User: The target is a Holliday junction resolvase RusA-like endonuclease from Actinomycetes, and the binder is a nanobody.

Target sequence: MTLLGVFPGPRAWTVQLPSGMELLNANQRLHWRVRSARTKLVRGEAASLARQQKIPTLGRAHIVGEYRPPDRRRRDVANLYPSFKAAIDGLVDAAVLEDDDDTHLVGPDMRLGQVAAGGQLVLHITELPKEGT

Starting nanobody: QVQLVESGGGMVQPGGSLRLSCAASGFTYEPPLSSWVRRAPGKGPEWVSYIINSSGTTIYADSVKGRFTISRDNAKNTLYLQMNSLKPEDTALYYCARLAFPDDRPIYYWGQGTQVTVSS

Folding the sequences together gives this model.
Amino acid sequence: MTLLGVFPGPRAWTVQLPSGMELLNANQRLHWRVRSARTKLVRGEAASLARQQKIPTLGRAHIVGEYRPPDRRRRDVANLYPSFKAAIDGLVDAAVLEDDDDTHLVGPDMRLGQVAAGGQLVLHITELPKEGT
Amino acid sequence: QVQLVESGGGMVQPGGSLRLSCAASGFTYEPPLSSWVRRAPGKGPEWVSYIINSSGTTIYADSVKGRFTISRDNAKNTLYLQMNSLKPEDTALYYCARLAFPDDRPIYYWGQGTQVTVSS
Repeated sequence: MTLLGVFPGPRAWTVQLPSGMELLNANQRLHWRVRSARTKLVRGEAASLARQQKIPTLGRAHIVGEYRPPDRRRRDVANLYPSFKAAIDGLVDAAVLEDDDDTHLVGPDMRLGQVAAGGQLVLHITELPKEGT
Repeated sequence: QVQLVESGGGMVQPGGSLRLSCAASGFTYEPPLSSWVRRAPGKGPEWVSYIINSSGTTIYADSVKGRFTISRDNAKNTLYLQMNSLKPEDTALYYCARLAFPDDRPIYYWGQGTQVTVSS
């Protein structure tokens, strides 16, 4: 039996980047202009979505990074780290995090998700209490 | 279907110890964050401790730091709270809670709770 309690838990949000974005993959040798352009797009989109959702400034957060691949081919999700890093930098730009160092961010914990047409990057964000408050 | 069952509560004298357990079943993938929350009589809910399942990172409320220890047994999908040096103010109904993101929505799963009573 599933029990949904009435007690408030830690606050949490999901940032779903648009499917079909050209992403960064550590397995690719991209020209620096292409890498720079993709970084800016991923970073800017994450910032815009976080602002639209009015995600507040968090003292500390846990982030799960989910990549939804466009097909069932075998993939190492660690190769998507540059994309997750760009998206998290967007969260810093939007003041969701003050910084992405170890004192403000646990993660990203990266995983593969279900297939999504065009591929998709998703961040699940959970507010954590500051230690030693 | 998701199910969380707390156990291990009871009556204990001040200074005593108890170990709470929370057995989980029905999750399609392991929730990233697990927690203990308590509700004392006549008060609102208070978080006690969180654990990040992937890293083992633990976080405690100041009121329990140094006395309580959260842990997991991944093989048994069970969450624990070791409570030492118990005080009367620790008297409460203790719930385990798990946060998951089904369909990209944050959903909290809670058990029925287990009562802890600390009194002379």

Where does the nanobody sit?

Model: It lies across several target strands and their neighbouring loops. All structures and binding outcomes here are computed predictions, not laboratory measurements. Numbering is sequential along each chain rather than following an antibody scheme. Each round makes substitutions in the working design, the best nanobody so far.

User: In which direction does binding move with Phe101 to His?

Model: Sharply downward, by prediction. In CDR3, Phe101 rests against the target's Ala12 and His124. The variant cannot be placed reliably, so its contacts are unknown, but a smaller, more polar ring may suit this patch poorly.

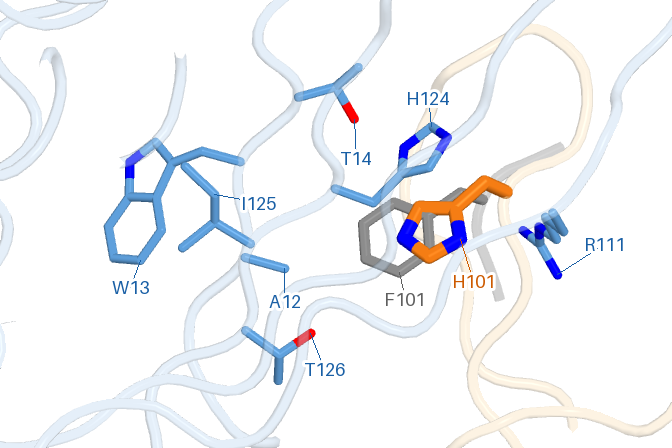
Phe101 to His, with the old side chain gray, the new one orange, and target residues including Ala12 and His124 blue. Only one of the repeated predictions is pictured each time, with dashes for its possible hydrogen bonds; only those that persist from model to model count as bonds in the text.

User: Is binding impaired by Tyr109 to Ser?

Model: Yes, predicted binding is severely impaired. This CDR3 tyrosine only grazes the target's Leu4, and serine grazes neighbouring Leu3. The binder's Trp110 also loses contact with Leu4, so the tyrosine may help position it.

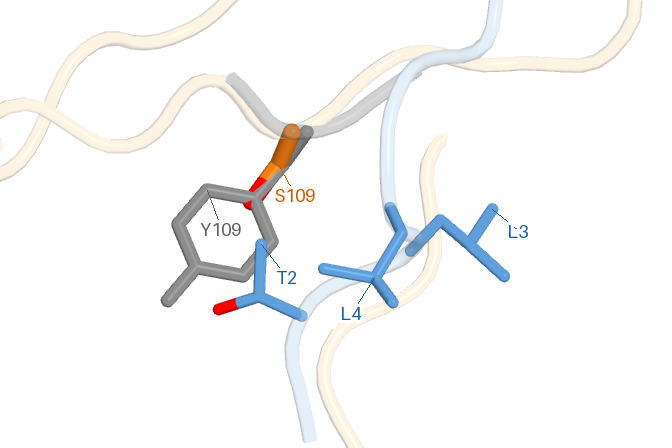
Tyr109 to Ser beside the target's Thr2, Leu3 and Leu4.

User: True or false: Ser55 to Arg would boost affinity.

Model: True, predicted affinity goes up, and Arg55 joins the working design. Serine in this CDR2 position hardly reaches the target's Val106. Arginine lies against it and forms a salt bridge with the target's Asp109, suggesting that both length and positive charge help.

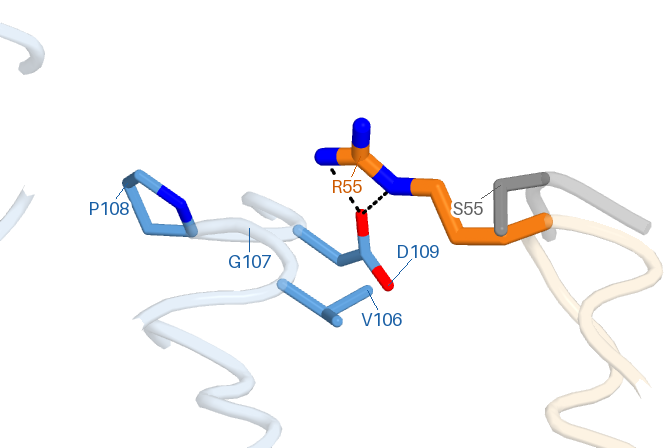
Ser55 to Arg with the target's Val106, Pro108 and Asp109.

User: What consequence does Asp104 to Tyr have?

Model: Modelled binding becomes weaker, so Asp104 stays. This CDR3 aspartate hydrogen-bonds to the target's Gln16 and His124 and forms a salt bridge with its Arg68. Tyrosine keeps a backbone hydrogen bond to the target's Thr14 and hydrogen-bonds to Arg68, which apparently cannot replace the charge pairing and the other bonds.

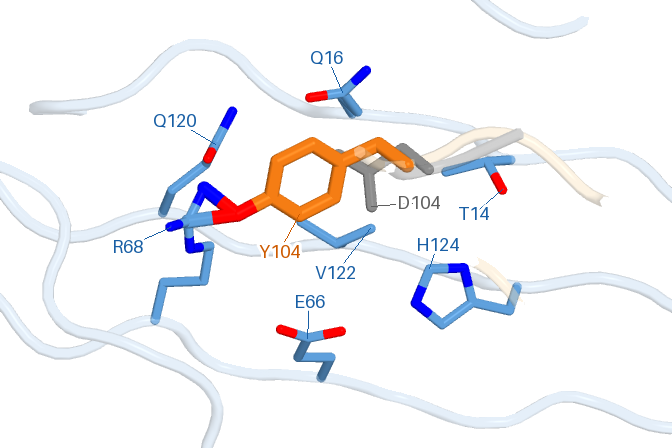
Asp104 to Tyr among the target's Thr14, Gln16, Arg68 and His124.

User: What happens if we go with Tyr50 to Arg and Arg55 to Gly?

Model: Computed binding gets much weaker, and neither is kept. In CDR2, Arg50 retains the tyrosine's contact with the target's Pro10 and adds Pro129, while Gly55 gives up the target's Val106 and Asp109. Losing that salt bridge plausibly hurts, but the two effects cannot be separated.

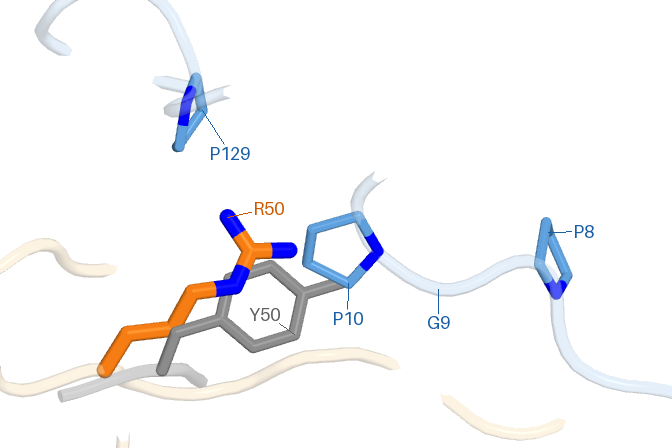
Tyr50 to Arg near the target's Pro10 and Pro129.

User: Where does Tyr29 to Arg land relative to the working design?

Model: About on par in the predictions, so it is not adopted. Either CDR1 side chain lies against the target's Arg111. Arginine adds a salt bridge to the target's Glu66, perhaps offset by repulsion from Arg111 and by the binder's Pro32 leaving the target's Val64.

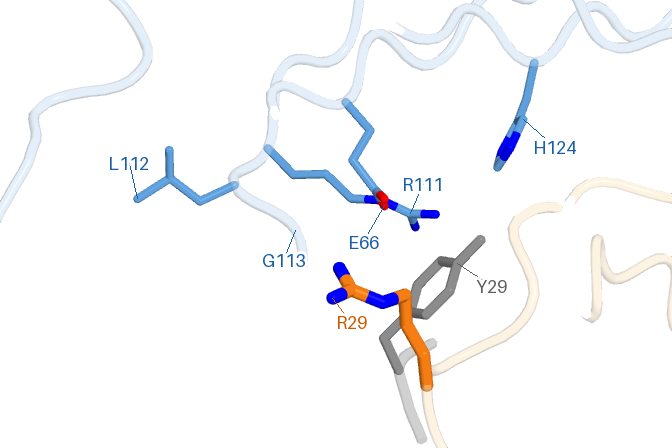
Tyr29 to Arg with the target's Glu66 and Arg111.

User: Which way does binding move with Tyr29 to Arg plus Ile59 to Val?

Model: Upward: predicted binding improves, and both are carried forward. Arg29 makes the same contacts as in the previous round. In CDR2, Val59 touches the target's Pro129 as isoleucine does, and the binder's Leu33 gains the target's Pro10. Since Arg29 alone is neutral, valine appears to make the difference in its presence, possibly because a smaller side chain lets the binder settle differently.

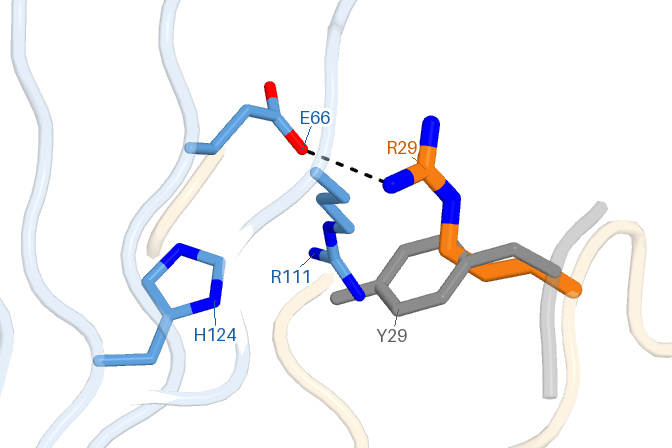
Tyr29 to Arg near the target's Glu66, Arg111 and His124.

User: Do Leu33 to Pro and Ser54 to Thr impair binding?

Model: Yes, heavily in the model. Pro33 in CDR1 loses the target's Pro10, while Thr54 in CDR2 preserves the hydrogen bond to the target's Asp109. The binder's Arg29 and Arg55 also slip off the target's Arg111 and Val106, respectively. Proline may distort its loop, but neither substitution is isolated, and both are dropped.

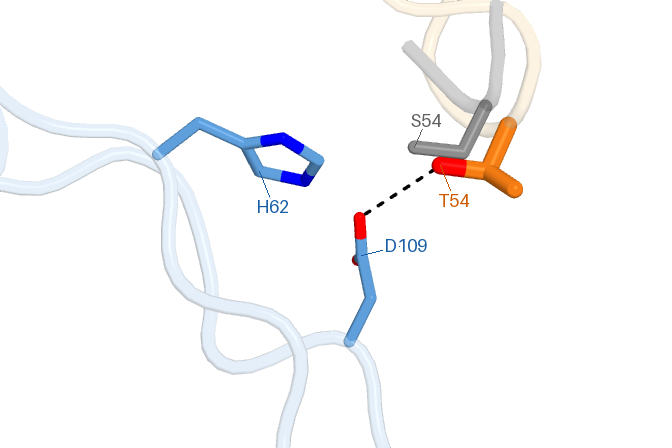
Ser54 to Thr beside the target's His62 and Asp109.

User: True or false: Tyr50 to Ser would raise affinity.

Model: True, expected affinity rises, and Ser50 is kept. Tyrosine touches the target's Pro10, Leu128 and Pro129, whereas serine only brushes Pro10. However, the binder's framework Trp47 gains the target's Gly9 and Pro10, and its Leu33 reaches the target's Thr126. Removing the ring seems to let other side chains fit more closely.

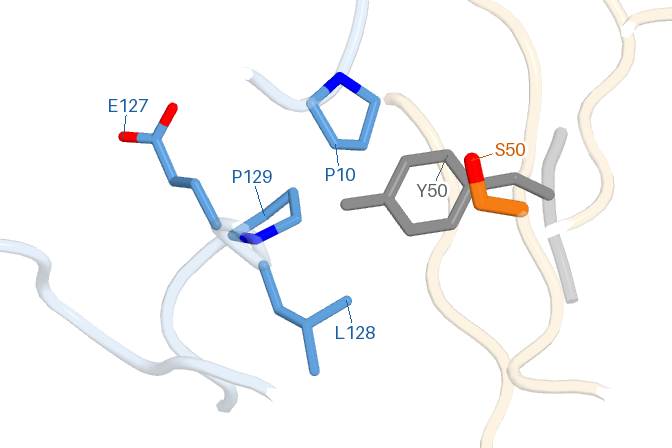
Tyr50 to Ser with the target's Pro10, Leu128 and Pro129.

User: What do Leu99 to Ile and Pro106 to Trp do to binding?

Model: It becomes far weaker by prediction, so neither CDR3 substitution stays. Leu99 contacts the target's Ala12 and Thr126, but isoleucine, branching nearer the backbone, holds neither. Trp106 keeps proline's contact with Ala12 and adds others, including hydrogen bonds to the target's Thr14 and Trp13 backbone. Added contacts do not guarantee a better design, and either substitution could be responsible.

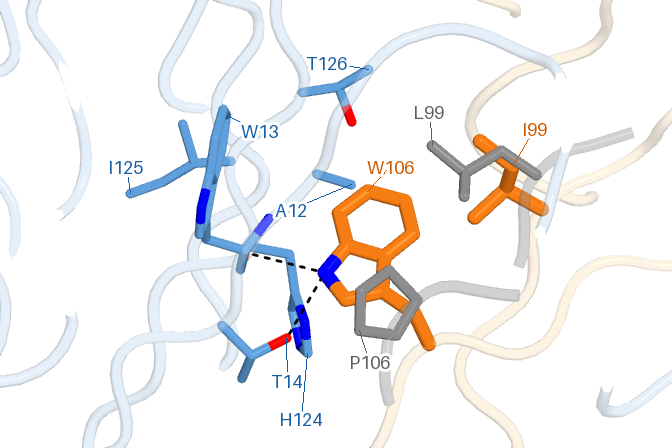
Leu99 to Ile and Pro106 to Trp by the target's Ala12, Trp13, Thr14 and Thr126.

User: What happens with Phe101 to Pro?

Model: Predicted binding gets much weaker. Proline abandons the target's Ala12 and His124, although the binder's Pro102 picks up His124. Losing the aromatic surface probably hurts, and proline may also reshape CDR3.

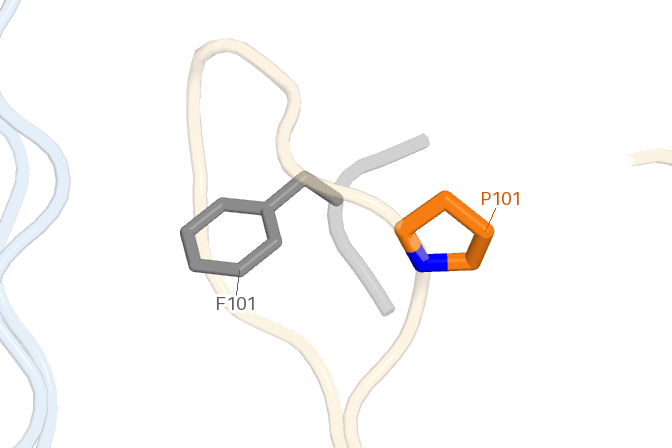
Phe101 to Pro, with the old binder overlaid on the new pose and no target residue near enough to draw.

User: Where does Tyr109 to Lys land?

Model: Below the working design in predicted binding. Tyrosine here skims the target's Met1 and Thr2, while lysine finds no lasting partner, and the binder's Leu33 loses the target's Thr126. Such faint direct contacts explain little. As with serine, the effect may be indirect.

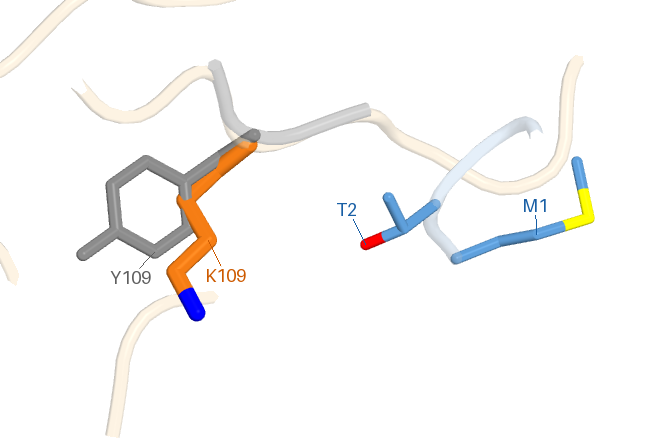
Tyr109 to Lys near the target's Met1 and Thr2.

User: In which direction does Phe101 to Tyr take binding?

Model: Downward: modelled binding deteriorates. The ring still meets the target's Ala12 and His124 and gains a hydrogen bond to its Thr126. Yet the binder's Asp104 loses its hydrogen bond to His124, and Arg55 loses its bond to the target's Pro108 backbone. Accommodating the hydroxyl may cost more than it returns.

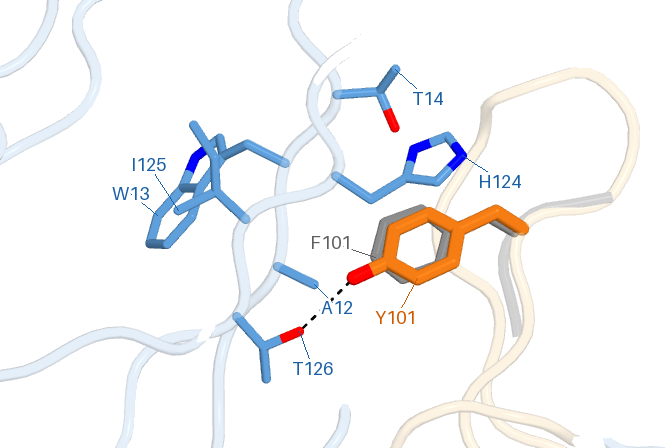
Phe101 to Tyr with the target's Ala12, His124 and Thr126.

User: Is binding impaired by Ser50 to Phe with Leu99 to Phe?

Model: Yes, the predicted loss is large. Phe50 trades serine's light touch on the target's Pro10 for Pro129. Phe99 keeps the target's Ala12 and Thr126 and adds Pro10. Meanwhile the binder's Leu33 loses Pro10, and its Val37 and Trp47 lose the target's Pro8. Crowding is plausible, though neither ring can be singled out.

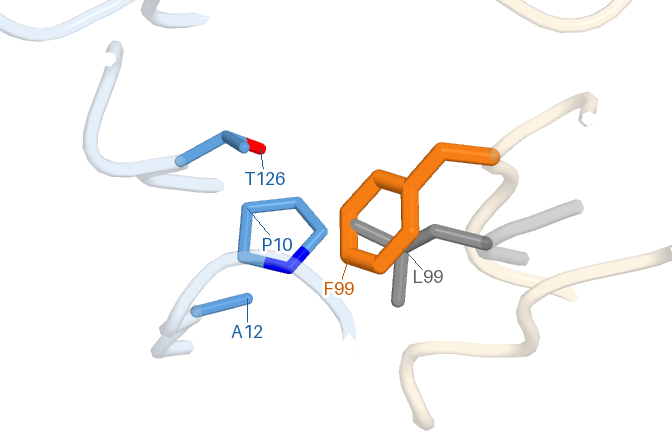
Leu99 to Phe among the target's Pro10, Ala12 and Thr126.

User: True or false: Leu33 to Tyr would boost affinity.

Model: False; computed affinity falls steeply. Leucine spans the target's Pro10 and Thr126. Tyrosine keeps Thr126 but exchanges Pro10 for the target's His62 and Leu128, and the binder's Trp110 loses the target's Pro8. The larger ring may disturb the fit along that loop.

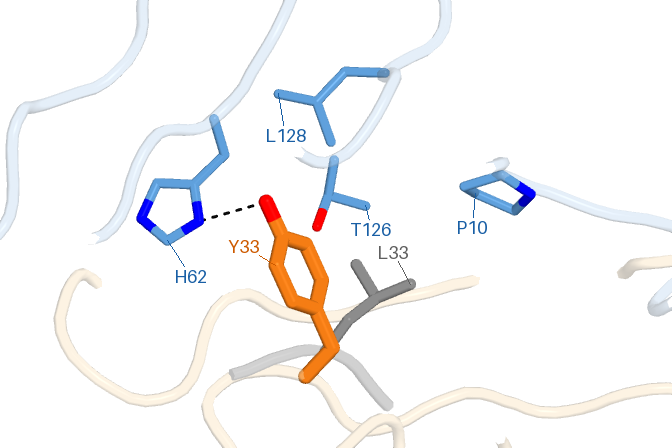
Leu33 to Tyr with the target's Pro10, His62, Thr126 and Leu128.

User: Which design is best overall?

Model: The one combining Ser55 to Arg, Tyr29 to Arg, Ile59 to Val and Tyr50 to Ser, which is predicted to bind far better than the starting nanobody.

Final nanobody: QVQLVESGGGMVQPGGSLRLSCAASGFTREPPLSSWVRRAPGKGPEWVSSIINSRGTTVYADSVKGRFTISRDNAKNTLYLQMNSLKPEDTALYYCARLAFPDDRPIYYWGQGTQVTVSS

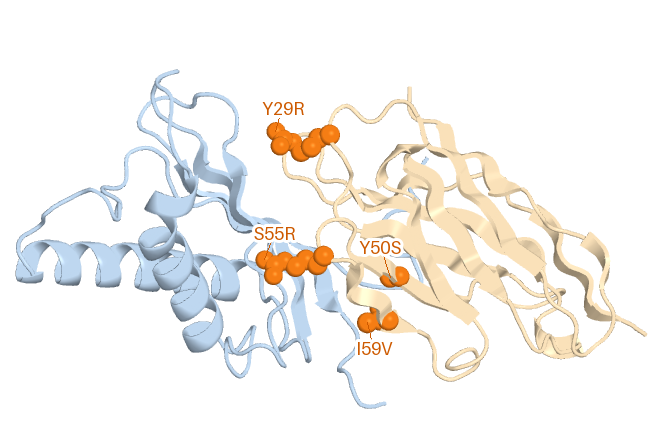
The final complex, with the target pale blue, the binder pale orange, and side chains that differ from the start as orange spheres.

User: What does this target want from a binder?

Model: The predictions favor hydrophobic cover for the target's loop from Phe7 to Pro10, supplied by binder residues including Leu33, Val37, Trp47, Tyr108 and Trp110. Beside it, the binder's Leu99 and Phe101 provide nonpolar surface for the strand patch at the target's Ala12, His124 and Thr126.

They also favor matched charges: binder Arg55 for the target's Asp109, supported by a hydrogen bond from binder Ser54, and binder Asp104 for the target's Arg68. Smaller side chains suit binder positions 50 and 59, with serine at the former and, at least alongside Arg29, valine at the latter.

In the binder, the predictions argue against polar rings or proline at 101, tyrosine at 33 or 104, and serine or lysine in place of Tyr109, however little it touches. Added bulk deserves caution wherever its new contacts displace existing ones.